Engineer: The target is an Asp23/Gls24 family envelope stress response protein from the Terrabacteria group: MGEEILLEGLGVAPSVLETIATLAAEGVEGVAAVSSRPVAGLVGKQSSRGVSVEVGDGGALSVAVHVTVLYGKPLRQVAEDVKAAIADAMRAQTGHEVGAVDVFIDGIVFPEQ

The starting binder is a nanobody: QVQLQESGGGLVQAGGSLRLSCAASGSDISDDVVGWYRQAPGKEREFVATIAKLGITNYADSVKGRFTISRDNAKNTVYLQMNSLKPEDTAVYYCAVKIRDRGGGLRVTYYWGQGTQVTVSS

Predicted complex (target, then binder):
Amino acid sequence: MGEEILLEGLGVAPSVLETIATLAAEGVEGVAAVSSRPVAGLVGKQSSRGVSVEVGDGGALSVAVHVTVLYGKPLRQVAEDVKAAIADAMRAQTGHEVGAVDVFIDGIVFPEQ
Amino acid sequence: QVQLQESGGGLVQAGGSLRLSCAASGSDISDDVVGWYRQAPGKEREFVATIAKLGITNYADSVKGRFTISRDNAKNTVYLQMNSLKPEDTAVYYCAVKIRDRGGGLRVTYYWGQGTQVTVSS
């Protein structure tokens, strides 16, 4: 049984919050993908899927997300757009505010075309 | 391989509305990020809107509140409802689907439609 995050009396599995953040980030212009990381000892498995979500004081969410960005896109603007997209999706899907979003740009990807 | 076909473009007066459709064939795009982009003559192609799984949407600031992206997965089709159109919305509108290689997300391929012209007269 995994750790649950309580949002005003509703238990939410961390994987649900991570999924919402991932989908929000991947829809942002300039984001190629949310990064994934191998699980130690298991080839090809990711351990955190490049996203972590915690509940802070007052129930506000803190999100860390790792993304790869398309070549030629303004990195600061992409990061700000990712922060906004995650905050909007969390409010819409869970009703809770996001207090902080940390965006880590792990790499640059060249689009095929 | 996925193929995308846009439709619904045309000539409309400022303040008017149009609904664009992007029908996909050759592959189911229900779980993919699908977007609308536009290119005016002499300008770079610019982002308009995207829709991801679970209906999570993003919009360019210039269209927020006026445009709505939606998806009908049963028809494998994505829509762009464009309201309160302005002359600066004149462009060729393209849909695109972003397909990730399953090898850890390090490769991305975009499949583009051929475009549909939207012209907004003043």

Where do they meet?

Analyst: With each chain numbered sequentially, the nanobody's CDR1 and CDR2 loops cover a helical patch around target L23, G27 and A89. Its framework meets target E29, while CDR3 reaches target E26, V31 to A33, and L70. The structures are computed, so every effect on binding is a prediction rather than a measurement.

Engineer: What does K53S in CDR2 do?

Analyst: Predicted binding is essentially unchanged. Serine touches target L23 as lysine does. Binder A52 also picks up L23, and binder R100 gains a hydrogen bond to the backbone of target V34, but these bring no net benefit. The starting design remains the parent sequence.

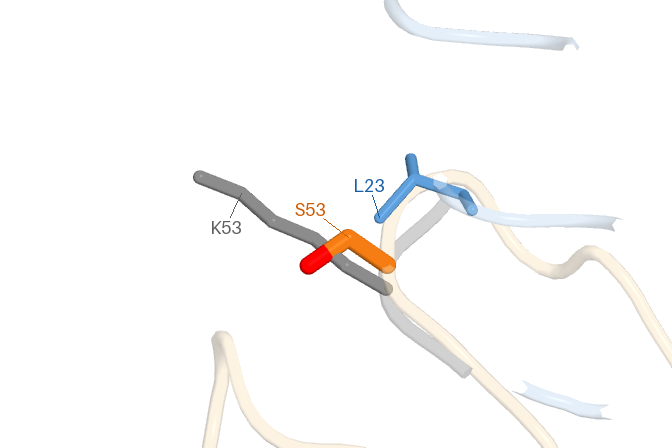
K53S beside target L23, with the old side chain gray, the new one orange and target residues blue. These views use one predicted model apiece and draw its polar contacts as dashes; the text goes by what most predictions agree on, which may be fewer bonds.

Engineer: And Y110H, in CDR3?

Analyst: That variant is a large predicted loss. Tyrosine rests against target L70, and with histidine the binder has no reliable placement. A smaller, more polar ring may be a poor partner for leucine.

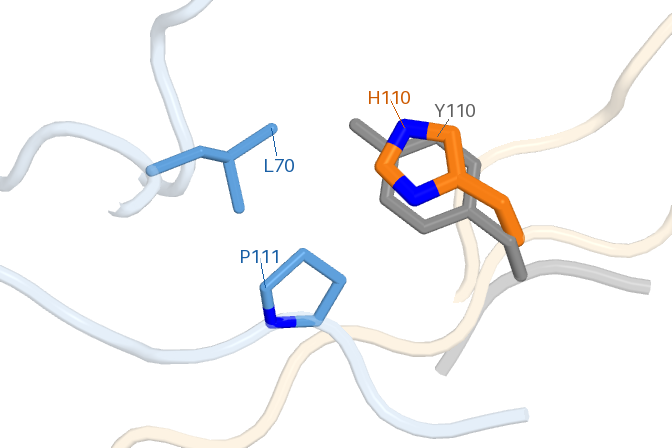
Y110H with target L70 and P111.

Engineer: How does V33R in CDR1 fare?

Analyst: It brings a large predicted loss. Valine lies against target E26 and G27, whereas arginine leaves the binding arrangement uncertain. Despite the nearby acidic residue, there is probably too little room for a long, charged side chain.

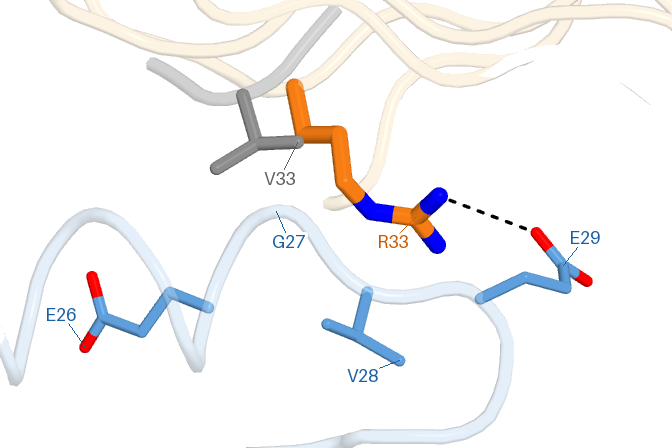
V33R with target E26, G27, V28 and E29.

Engineer: What about I56R in CDR2?

Analyst: The predicted loss is again large. Isoleucine nestles among target L23, A24 and A89, and the arginine variant has no dependable fit. Burying a charge in that nonpolar patch is likely costly.

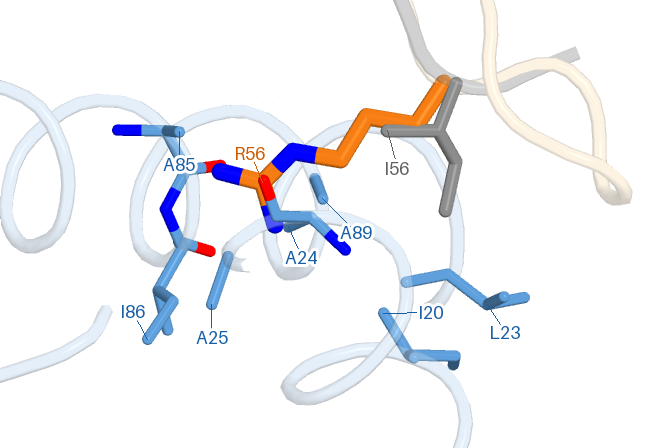
I56R laid onto the earlier pose, with target residues including L23, A24 and A89.

Engineer: What happens with G104P in CDR3?

Analyst: There is no appreciable predicted gain or loss. Neither residue makes lasting contact with the target. The loop seems to tolerate proline's stiffness without benefiting, so glycine stays.

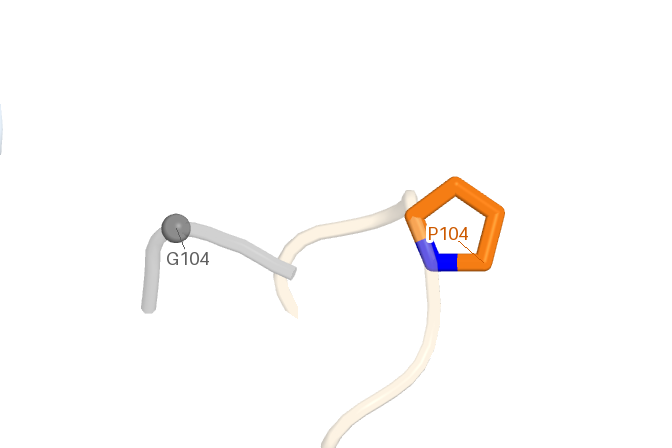
G104P with the old binder laid onto the new pose and no target residue near enough to draw.

Engineer: And K53G, back in CDR2?

Analyst: This gives a predicted gain and becomes the parent sequence. Lysine leans on target L23, while glycine only grazes it, so the contacts don't explain the result. Since serine makes no difference here, glycine's backbone freedom or minimal size may matter more than removing the charge.

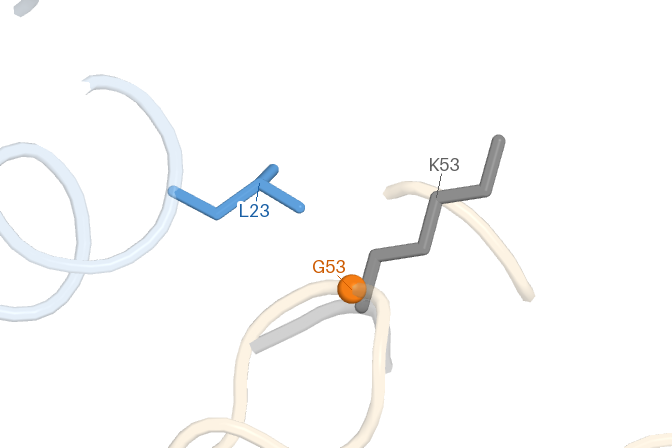
K53G beside target L23.

Engineer: On that parent sequence, what does K98F in CDR3 do?

Analyst: A large predicted loss follows. Lysine donates hydrogen bonds to the backbone of target E26, V31 and A32. Phenylalanine's ring cannot do that, which may be why the variant has no well-defined bound position.

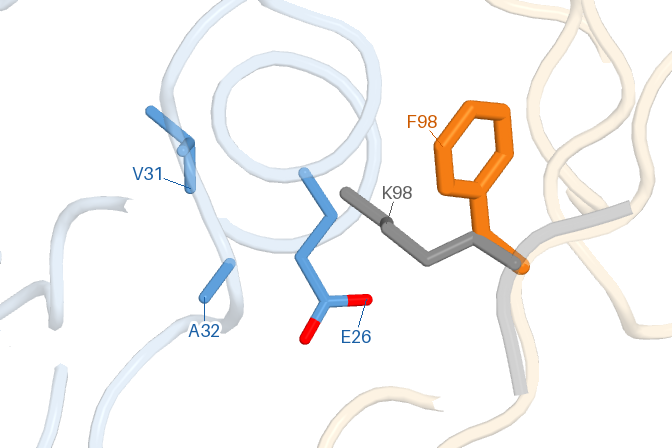
K98F laid onto the earlier pose, with target E26, V31 and A32.

Engineer: How about Y110W?

Analyst: It too is a large predicted loss. In this parent sequence, tyrosine touches target L70 and P111; with tryptophan, the complex is uncertain. Taken with histidine, this suggests that an aromatic ring alone is insufficient, and that tyrosine's size and shape matter.

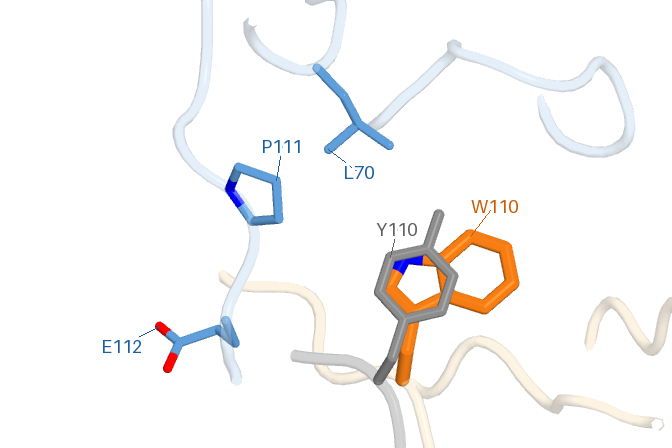
Y110W with target L70, P111 and E112.

Engineer: What comes of K98M?

Analyst: Methionine causes a large predicted loss. No trustworthy arrangement replaces lysine's bonds to the backbone of target E26, V31 and A32. Methionine is similarly long and flexible, so lysine's ammonium tip is probably the important feature.

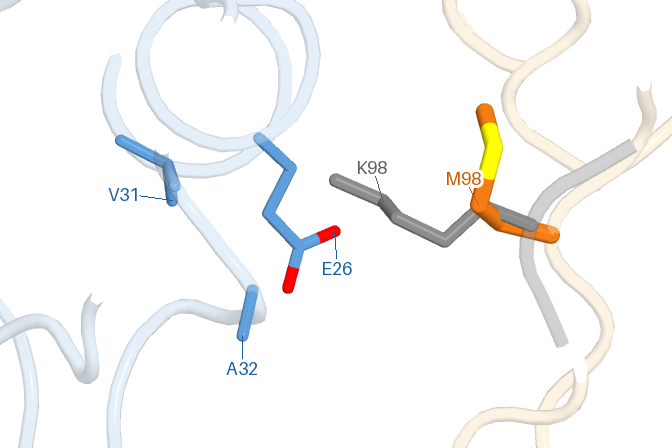
K98M laid onto the earlier pose, with target E26, V31 and A32.

Engineer: And the charge reversal R100E, in CDR3?

Analyst: That substitution produces a large predicted loss. Arginine touches target A33 in the parent sequence, and the glutamate variant cannot be placed reliably. Target E26, which pairs with this arginine in the starting design, may repel the new negative charge.

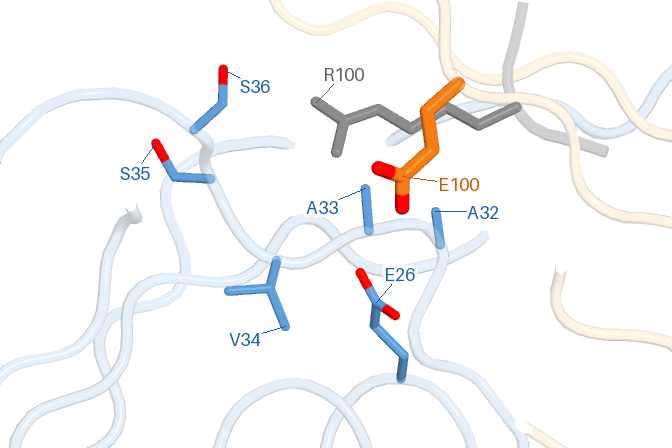
R100E with target E26 and A32 through S36.

Engineer: Where does I56M come out?

Analyst: As a predicted loss. Isoleucine now contacts target I20 as well as L23, A24 and A89, while methionine leaves the fit in doubt. Staying nonpolar seems less disruptive than introducing arginine, but the patch appears to prefer isoleucine's compact, branched shape.

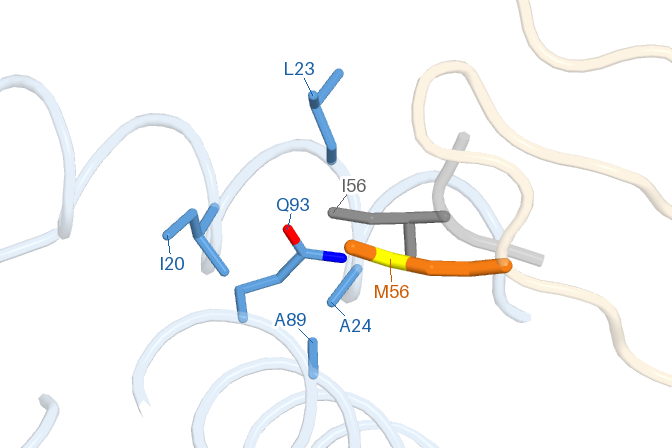
I56M with target I20, L23, A24, A89 and Q93.

Engineer: What is the effect of R107G in CDR3?

Analyst: It yields a predicted gain and joins K53G in the parent sequence. Arginine lies against target E112 and forms a salt bridge with it, whereas glycine has no persistent contact. Losing those interactions doesn't explain the improvement. Perhaps a more flexible loop seats its other residues better.

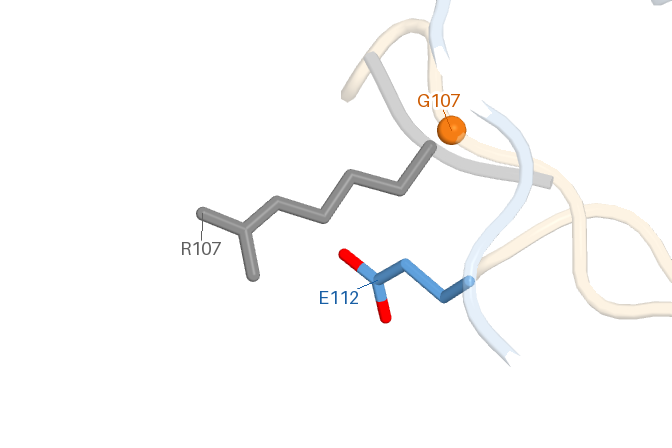
R107G beside target E112.

Engineer: With both glycines in place, how does Y110R do?

Analyst: The variant shows a predicted loss. Tyrosine contacts target L70 and P111, and its backbone hydrogen-bonds to that of target E112. Arginine trades these for a salt bridge to target E29, and binder K98 loses its bond to target A32. The new charge pair apparently cannot replace tyrosine's fit.

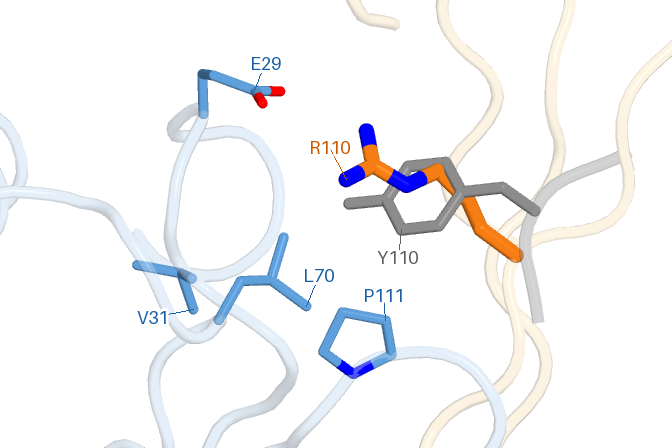
Y110R with target E29, V31, L70 and P111.

Engineer: And K98M on this parent sequence?

Analyst: Once more, the predicted loss is large. Methionine cannot supply the hydrogen bonds to the backbone of target E26, V31 and A32, and the binder's position is unresolved. The need for lysine seems to persist after R107G.

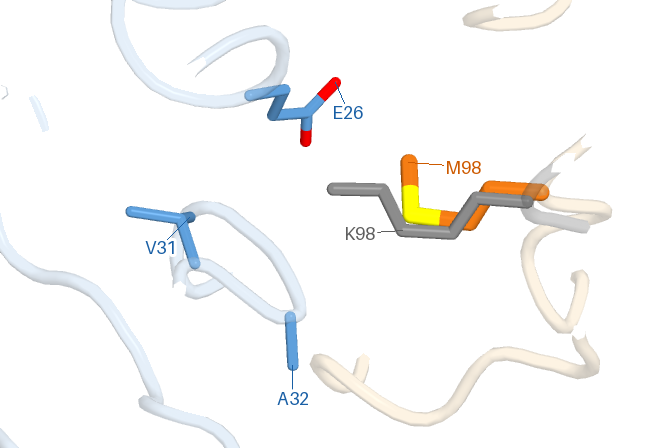
K98M overlaid on the earlier pose, beside target E26, V31 and A32.

Engineer: What does D101E in CDR3 change?

Analyst: Predicted binding stays about level. Both aspartate and glutamate put a negative charge near target E112, so the extra length presumably leaves any repulsion in place. The parent sequence keeps aspartate.

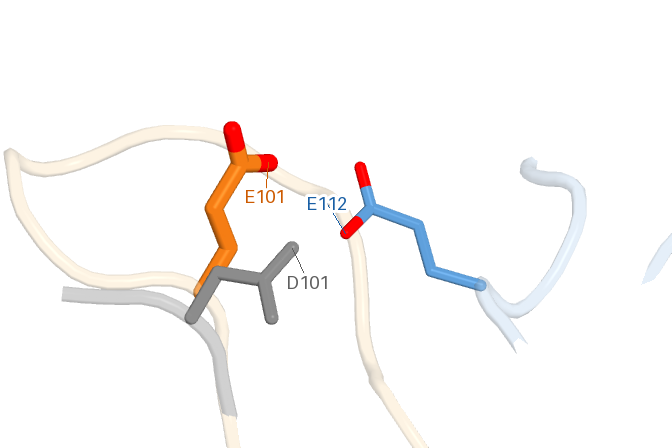
D101E beside target E112.

Engineer: How does R100I fare?

Analyst: It is a predicted gain and is carried forward. In the parent sequence, arginine forms a salt bridge with target E26, touches A33 and hydrogen-bonds to the backbone of V34. Isoleucine instead sits against target E26 and A33, while binder R102 takes over the salt bridge. Binder I56 loses its contact with target I20. Dividing the nonpolar contact and the charge pairing between two residues may suit this surface, whereas glutamate at binder position 100 would set like charges together.

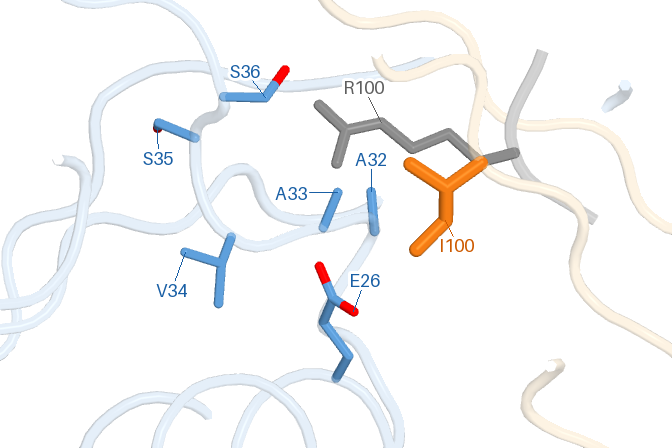
R100I with target E26 and A32 through S36.

Engineer: Which design is best overall?

Analyst: The one combining K53G, R107G and R100I, which has a confidently modeled interface and a large predicted gain over the start: QVQLQESGGGLVQAGGSLRLSCAASGSDISDDVVGWYRQAPGKEREFVATIAGLGITNYADSVKGRFTISRDNAKNTVYLQMNSLKPEDTAVYYCAVKIIDRGGGLGVTYYWGQGTQVTVSS

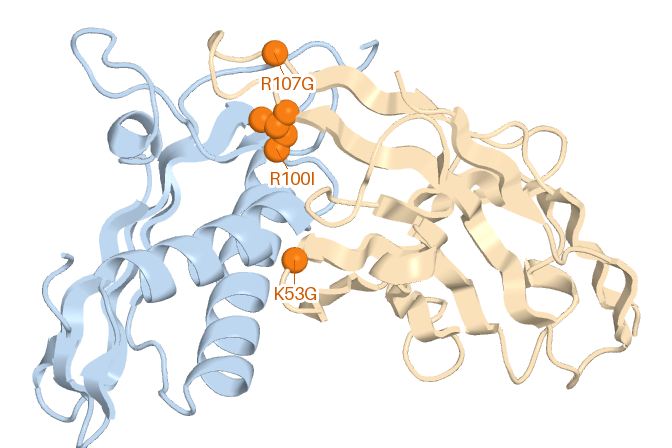
The whole final complex, with the target pale blue, the binder pale orange and side chains that differ from the start as orange spheres.

Engineer: What does this target want from a binder?

Analyst: The predictions favor branched nonpolar side chains at three binder positions: V33 against target E26 and G27, I56 among target L23, A24 and A89, and I100 against target E26 and A33. They also favor binder K98 donating hydrogen bonds to the target backbone and binder Y110 covering target L70.

Around these, binder R102 pairs with target E26, binder T50 and N58 bond to the backbone of target G27, and binder F47 and L54 meet target E29 and L23 respectively, although no variant tests those binder positions. Glycine is favored at binder positions 53 and 107, even at the cost of contacts.

On the binder, the predictions argue against arginine at 33, arginine or methionine at 56, a nonpolar residue at 98, a negative charge at 100, and exchanging Y110 for histidine, tryptophan or arginine.